Tuning a nanobody against a Bacillaceae pathogenicity locus protein

A surface that mixes aromatic rings with charged side chains poses a chemical problem: a binder must cover the rings without stranding the charges away from water. The site considered here is such a surface, formed by helices and loops of a pathogenicity locus protein from Bacillaceae, possibly one domain of it. All structures and outcomes below are computed, with no affinity measurements behind them.

Target sequence: MAVFQEAPSIGPSLAEKIVNDLEIYDLNTMKNKKGGELFDQLEKQLGVWTDPCVEDQIRCLIYYANNPQSRKRWFDFTQERKAYRIKYGYPDSRPAKAWYEINES

Starting nanobody: EVQLVESGGGLVQPGGSLRLSCAASDYIFDDLITGWYRQAPGKGREFVAAINPDGYTYYADSVKGRFTISRDNSKNTVYLQMNSLRAEDTAVYYCAATDLVFLRPAYWGQGTQVTVSS

This is the structural model for those sequences.
């Protein structure tokens, strides 16, 4: 999975999930996506409560798709994500348990 | 390839404290959740604690209030402060690092022994 390799703050694992679980194959498609909505879709596919920094990475990728000269990193989007989630929350169907909680029993 | 090296294990009496360190060979904290697992003799490996790139922390219920995970980005090092140790905390403690979306850690240290005994 070499897709998105030139984007900042995205590693092979997240890139693979974006392709396989969200079915997004290029930056042009990313340009019109909404980060909070993509995170909710991805989290639903993963089936586990997912670390919030993943949304920041997705938001960073969308920004890069619209601004290919950007040097911003995932942490430049954390405040935007927090404000979004204060205002809009998460879906009611959000998974409750993280990956480390599922394997404990 | 990332290498993780644990240190700080040892023998301690019940109620005592230890501080474990995990030094990473490269800067990893922007892209990985780093944390600790432990394995007691004859048992499976269990999650202890983790810290994400933003500094958000995760703890197993069995250690909440007693253990604290932290990190020093300038030293590429994650720490586990273990207080109020009990005999059931006796285990080999492994540092681990995983991708933010992986269900399993990608990198493991060799482990450091913690023994809590009178």
């Amino acid at each position: 999975m070499a897709v998105f390799q030139e984007a900042p703050s995205i590693g092979p694992s997240l890139a693979e999930k974006i392709v396989n679980d969200l079915e997004i194959y290029d930056l042009n498609t990313m340009k019109n996506k909404k980060g909070g909505e993509l995170f909710d879709q991805l989290e639903k596919q993963l089936g586990v409560w997912t670390d919030p920094c993943v949304e920041d990475q997705i938001r960073c990728l969308i920004y890069y798709a619209n601004n290919p000269q950007s040097r911003k990193r995932w942490f430049d989007f954390t405040q935007e994500r927090k404000a979004y989630r204060i205002k809009y929350g998460y879906p009611d169907s959000r998974p409750a348990k993280a990956w480390y909680e599922i394997n404990e029993s | 390839e990332v290498q993780l090296v644990e240190s700080g294990g040892g023998l301690v009496q019940p109620g005592g404290s230890l501080r474990l360190s995990c030094a990473a060979s490269d800067y990893i904290f922007d892209d990985l959740i780093t944390g600790w697992y432990r394995q007691a003799p004859g048992k499976g490996r269990e999650f202890v604690a983790a810290i994400n790139p933003d500094g958000y922390t995760y703890y197993a219920d069995s250690v909440k209030g007693r253990f604290t995970i932290s990190r020093d980005n300038s030293k590429n090092t994650v720490y586990l402060q273990m207080n109020s140790l009990r005999a059931e905390d006796t285990a080999v403690y492994y540092c681990a690092a995983t991708d933010l979306v992986f269900l399993r850690p990608a990198y493991w240290g060799q482990g450091t022994q913690v023994t809590v005994s009178s």

Numbering runs sequentially along each chain and follows no antibody scheme. Mutations are always in the nanobody, and each mutant is built on and compared with the running best, initially the starting design.

The first mutant is Tyr58Ile, in CDR2, and predicted affinity falls. Tyr58 lies against target Trp49 and Tyr100 and hydrogen bonds to target Asp51. Isoleucine has neither ring nor hydroxyl, which probably explains the loss, although the mutant cannot be placed reliably on the target.

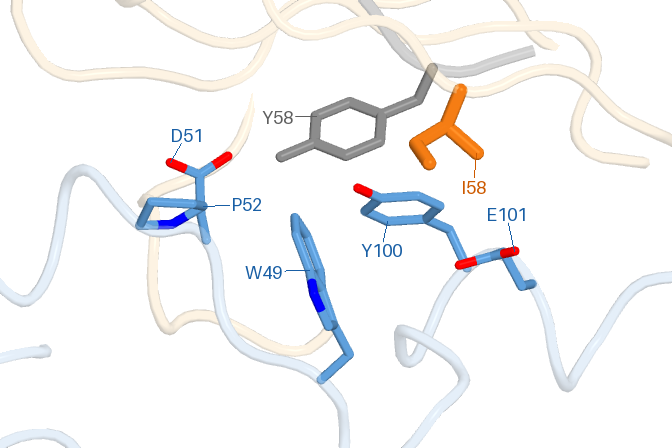
Tyr58Ile near target Trp49, Asp51 and Tyr100, with the old side chain gray, the new one orange and target residues blue. Each close-up shows one of several predicted models, with close polar atoms joined by dashes; the text counts only contacts that most of the models share.

With Asp30Phe and Ile33Arg in CDR1 and Pro53Tyr in CDR2, predicted affinity falls sharply. Originally, Asp30 forms a salt bridge with target Arg73, Ile33 touches target Asp51, and Pro53 rests on target Cys53 and Trp74. Removing the acid and adding bulk could both hurt, but no dependable pose emerges to decide the matter.

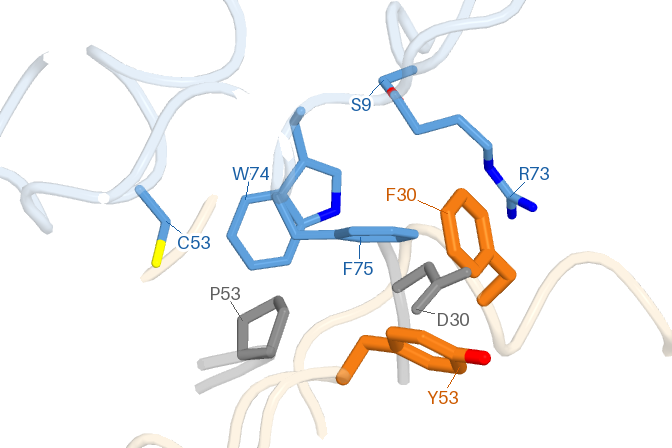
Asp30Phe and Pro53Tyr near target Cys53, Arg73 and Trp74.

Asn52His in CDR2, paired with Leu103Ser in CDR3, lowers predicted affinity. Asn52 hydrogen bonds to target Asp51, whereas Leu103 only grazes target Trp99. The larger histidine is thus the likelier cause, though this pose too is uncertain.

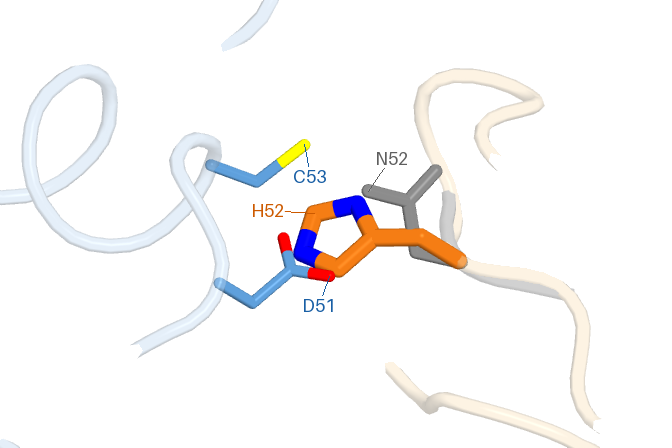
Asn52His, laid onto the earlier design's pose, near target Asp51 and Cys53.

Predicted affinity rises with Asp30Glu and Val101Leu. Glu30 preserves the salt bridge to target Arg73 and a backbone hydrogen bond to target Trp74, and also reaches target Phe75. In CDR3, Leu101 adds target Ser13 to the valine's partners, Leu14 and Val54. Each side chain gains a carbon without changing character, and either may help. This mutant becomes the running best.

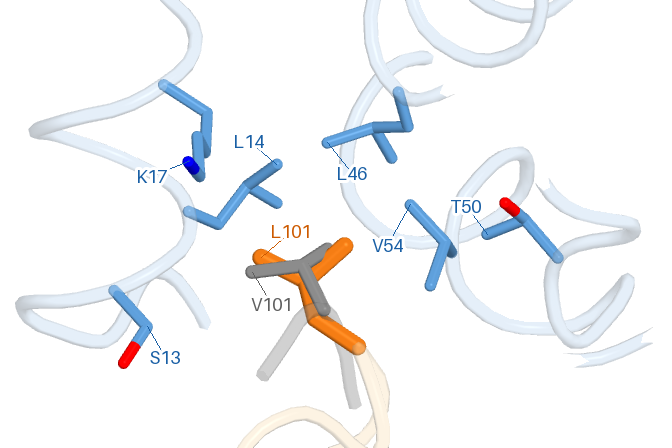
Val101Leu near target Ser13, Leu14 and Val54.

Combining Glu30Arg, Pro53Ile and Phe102Tyr makes predicted affinity fall. The charge reversal removes the bridge to target Arg73, Ile53 loses the proline's contact with target Trp74, and nanobody Asp54 parts from target Lys82. Tyr102, in CDR3, gains a hydrogen bond to target Glu16, apparently too little to offset these losses.

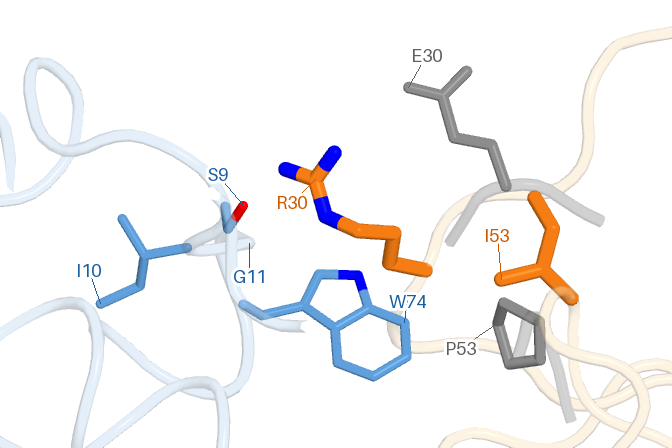
Glu30Arg and Pro53Ile near target Ser9 and Trp74, with the old binder laid onto the new pose.

For Leu32Tyr, Leu101Val and Leu103Gln, predicted affinity rises. Residue 32 has no stable contact before or after, and the restored Val101 touches target Ser13, Leu14 and Lys17. Where Leu103 merely brushed the target, Gln103 meets target Val48 and hydrogen bonds to target Thr50. Framework Tyr37 also gains a hydrogen bond to target Trp99. These polar contacts may underlie the gain, and all three mutations carry forward.

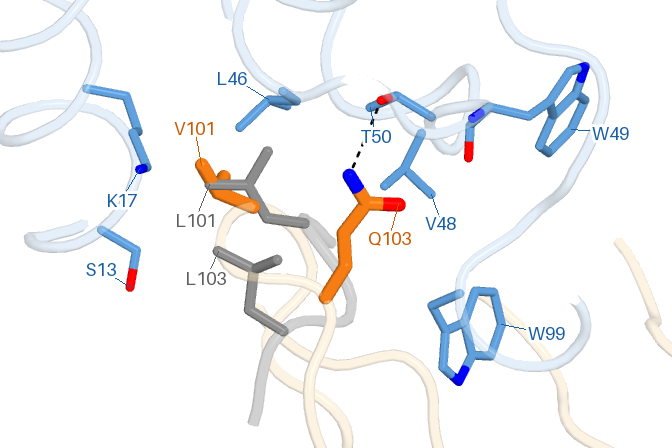
Leu101Val and Leu103Gln near target Ser13, Lys17, Val48 and Thr50.

Predicted affinity falls when Asp54Val is joined with Leu100Val. Residue 54 still touches target Trp74, but can no longer pair with the nearby target Lys82. In CDR3, the shorter Val100 trades target Asp51 for Cys53. Lost charge and lost reach are both plausible causes.

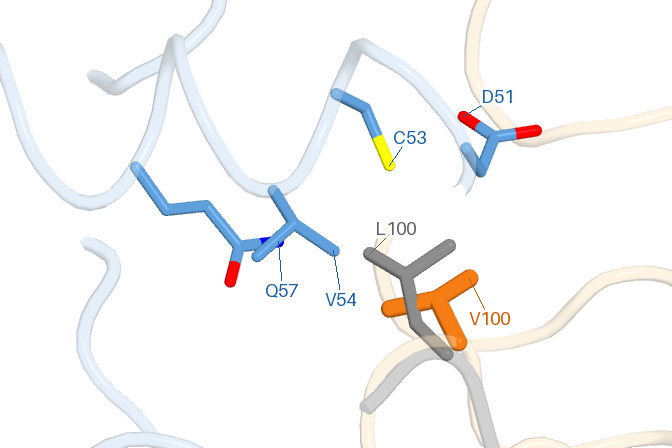
Leu100Val near target Asp51, Cys53 and Val54.

Thr98Ile, alone in CDR3, raises predicted affinity. Both side chains touch target Trp99, but isoleucine replaces a hydroxyl with hydrocarbon, which should suit an indole ring better. Nanobody Phe47 and Gln103 now also meet that tryptophan, and nanobody Tyr56 reaches target Trp49. Although Gln103 loses its hydrogen bond, the mutant becomes the running best.

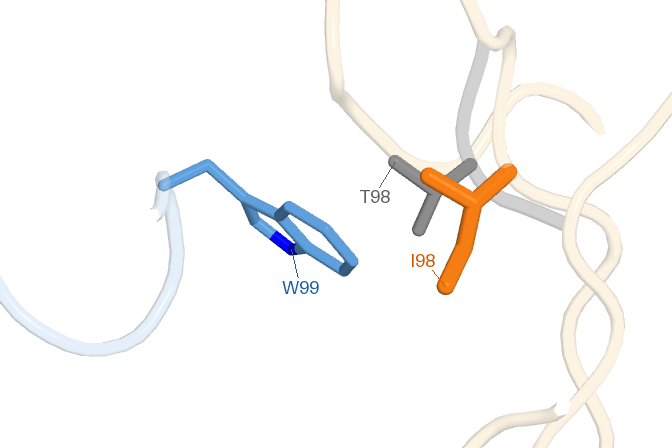
Thr98Ile beside target Trp99.

Glu30Leu, Tyr56Glu and Val101Ile together bring a large fall in predicted affinity. Ile101 keeps the valine's contacts, but Leu30 cannot form the salt bridge to target Arg73. Glu56, in CDR2, leaves target Trp49 for a bridge to target Lys82, and Tyr37 loses its bond to target Trp99. One new ion pair seems unable to repay so much.

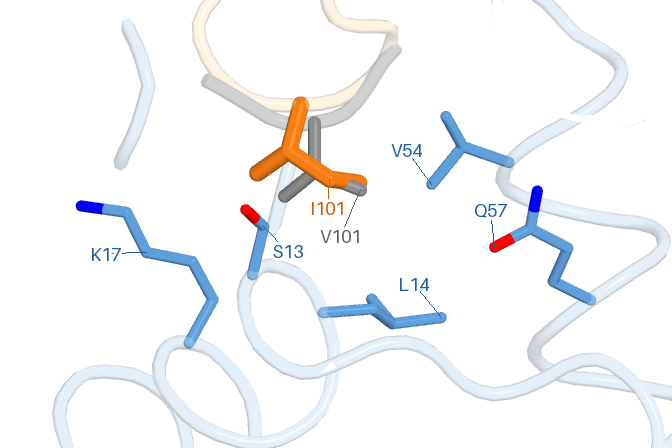
Val101Ile near target Ser13, Leu14, Lys17 and Val54.

With Tyr58Ala, Asp99Asn and Leu100Pro, predicted affinity falls steeply. In CDR3, Asn99 retains the aspartate's hydrogen bond to target Ser13, and Pro100 still touches target Asp51. Ala58, however, loses the tyrosine's contacts with target Trp49, Asp51, Trp99 and Tyr100. The missing ring is the leading suspect, though proline may also strain its loop.

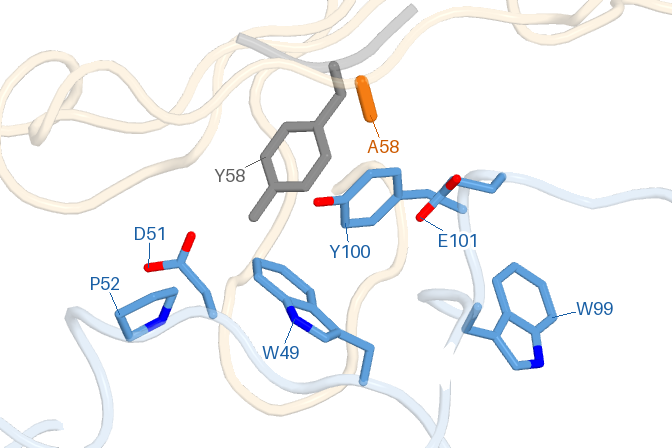
Tyr58Ala near target Trp49, Asp51, Trp99 and Tyr100.

The mutant carrying Tyr58Asp, Asp99Arg and Phe102Ile shows a large drop in predicted affinity. Asp58 hydrogen bonds to target Tyr100 but sits near target Glu101, where like charges should repel. Arg99 loses the bond to target Ser13, and residue 102 moves from the helix bearing that serine to target Leu46 and Trp99. The whole pose shifts, making blame hard to assign.

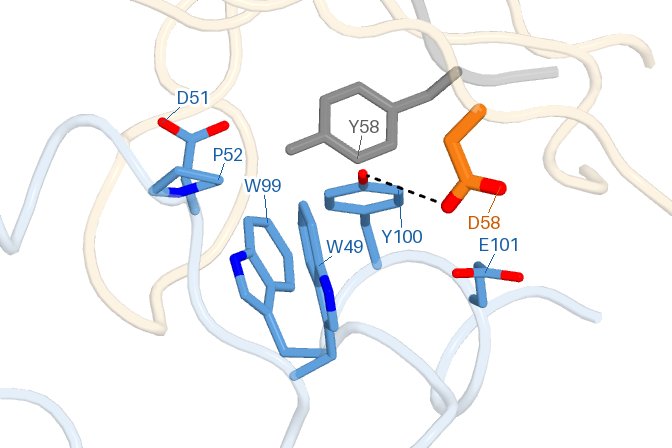
Tyr58Asp near target Trp49, Asp51, Tyr100 and Glu101.

Ile33Met, Phe102His and Gln103Leu reduce predicted affinity greatly. Yet Met33 keeps the isoleucine's partners, target Asp51 and Trp99. His102 stays on the same helix and hydrogen bonds to target Glu16, while Leu103 still touches target Trp99. Glu30 moves its backbone hydrogen bond from target Trp74 to Gln57, but the contacts do not explain so large a fall.

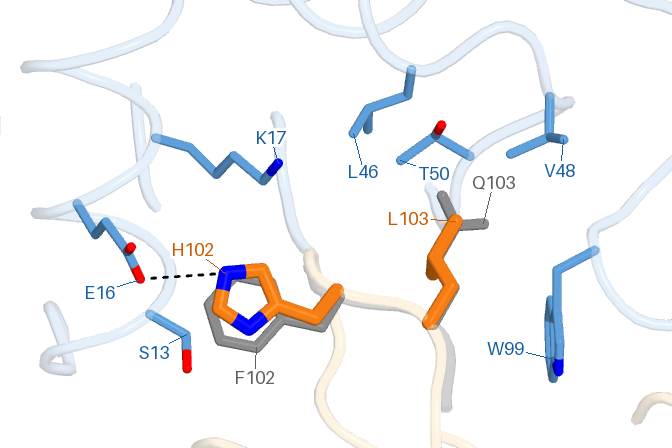
Phe102His and Gln103Leu near target Glu16, Lys17, Val48 and Trp99.

Predicted affinity falls far with Tyr58Ser and Gln103Asn. Asn103 remains against target Trp99, but nanobody Ile33, Tyr37 and Phe47 all lose that residue. Ser58 only skims target Tyr100 and Glu101, with no bond to Asp51. A hydroxyl without the ring that positions it appears to be a poor substitute for tyrosine.

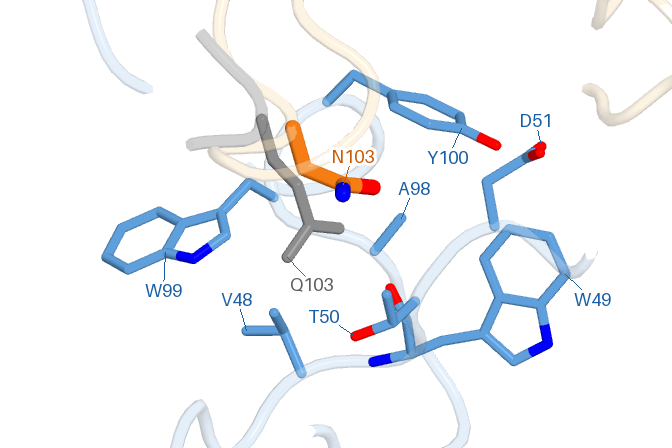
Gln103Asn near target Val48, Thr50 and Trp99.

Pairing Glu30Tyr with Ile33Asn causes a steep fall in predicted affinity. Tyr30 gives up the bridge to target Arg73 and scarcely reaches target Trp74. Asn33 gains a hydrogen bond to target Asp51 but leaves target Trp99, as do nanobody Tyr37 and Tyr58. Nonpolar bulk at position 33 may help hold this cluster together.

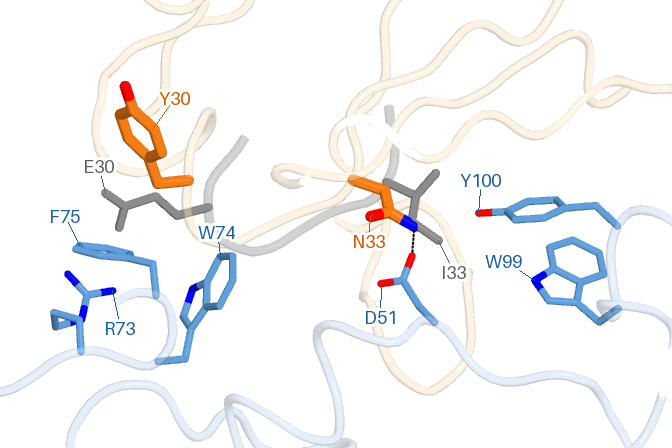
Glu30Tyr and Ile33Asn near target Asp51, Arg73, Trp74 and Trp99.

When Tyr56Trp, Asp99Leu and Val101Glu are combined, predicted affinity falls heavily. Trp56 fails to keep the tyrosine's contact with target Trp49, and Leu99 cannot hydrogen bond to target Ser13. Glu101 of the nanobody bonds to the backbone of target Leu14 but loses target Lys17 and Val54. Placing a charge against this partly nonpolar patch is probably costly.

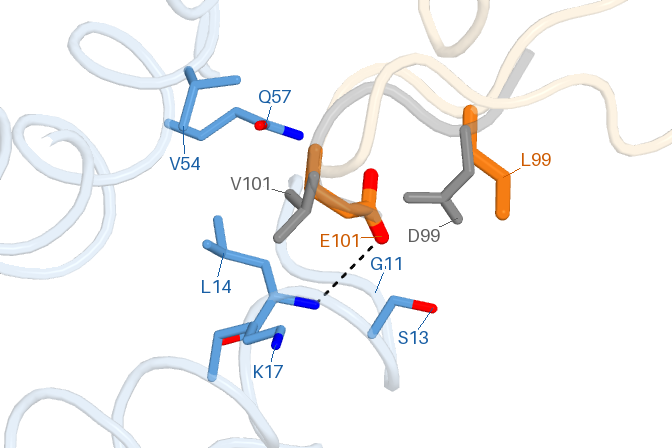
Val101Glu and Asp99Leu near target Ser13, Leu14, Lys17 and Val54.

Asp99Ser with Leu100Met leaves predicted affinity about the same. Ser99 drops the hydrogen bond to target Ser13, Met100 touches target Asp51 as leucine did, and Gln103 regains its bond to target Thr50. The Ser13 bond therefore looks dispensable, unless the other changes compensate. The running best is unchanged.

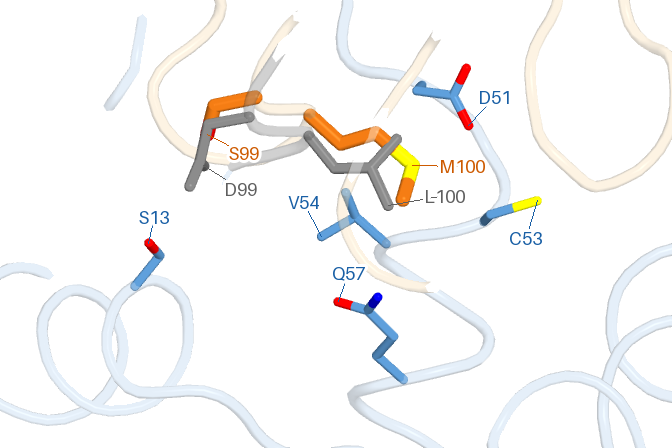
Leu100Met and Asp99Ser near target Ser13 and Asp51.

For Asp31Ile, Asn52His and Tyr59Asn, the fall in predicted affinity is large. Asp31 and Tyr59 had only marginal contacts; Ile31 now reaches target Ile10 and Gly11, while Asn59 holds nothing. His52 keeps the hydrogen bond to target Asp51, but the pose shifts, and nanobody Ile33 and Tyr37 lose target Trp99. That displacement may outweigh the added contacts.

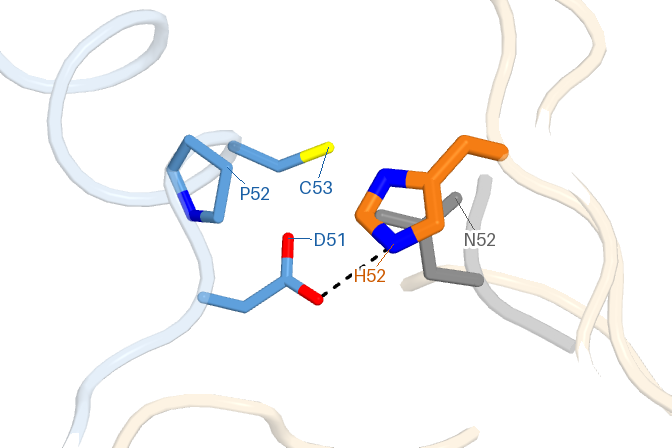
Asn52His near target Asp51, Pro52 and Cys53.

With Asp31Ser, Thr34Val and Phe102Leu, predicted affinity rises. Neither CDR1 replacement makes a lasting contact. Leu102 keeps target Ser13 but leaves Glu16 and Lys17, which the phenylalanine touched, while nanobody Leu100 picks up target Cys53. The contacts offer no clear explanation, though loop shape may contribute. All three mutations are retained.

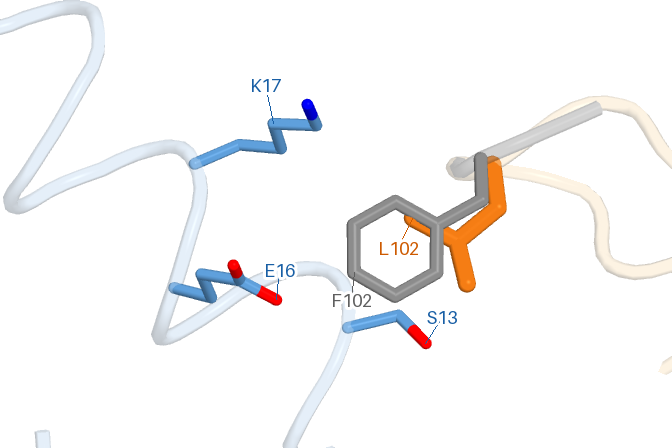
Phe102Leu near target Ser13, Glu16 and Lys17.

That mutant is the best overall, with a confidently modelled interface and predicted affinity far above the start. It carries Asp30Glu, Asp31Ser, Leu32Tyr, Thr34Val, Thr98Ile, Phe102Leu and Leu103Gln.

Final nanobody: EVQLVESGGGLVQPGGSLRLSCAASDYIFESYIVGWYRQAPGKGREFVAAINPDGYTYYADSVKGRFTISRDNSKNTVYLQMNSLRAEDTAVYYCAAIDLVLQRPAYWGQGTQVTVSS

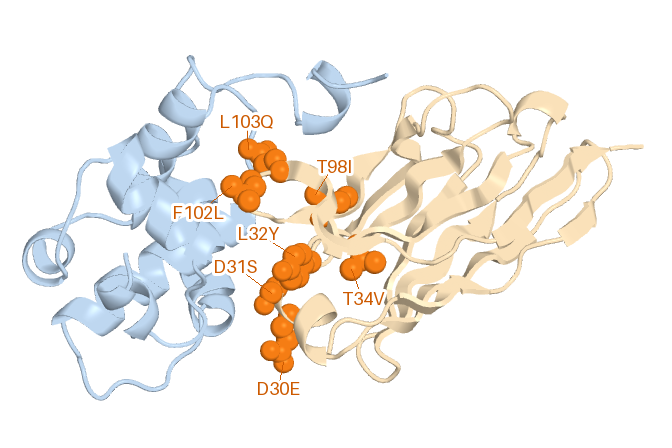
The final complex, with the target pale blue, the binder pale orange and side chains that differ from the start as orange spheres.

The predictions favor a binder that encloses the target's aromatic residues. Nanobody Tyr58 spans target Trp49, Trp99 and Tyr100 while bonding to Asp51, and every mutant that replaces it fares worse. Around target Trp99, the favored arrangement is nonpolar Ile33, Phe47 and Ile98, with a hydrogen bond from Tyr37 and support from Gln103. The single mutations give the firmest evidence, for tyrosine at 58 and for isoleucine over threonine at 98.

Elsewhere, the models prefer acids at nanobody positions 30 and 54, facing target Arg73 and the Arg81 and Lys82 pair, respectively. They also favor Asn52 bonding to target Asp51, Pro53 against target Trp74, Tyr56 against target Trp49, and aliphatic residues at nanobody positions 100 to 102. They argue against removing the acid at 30, charging position 101, or accepting new contacts at the cost of those around target Trp99.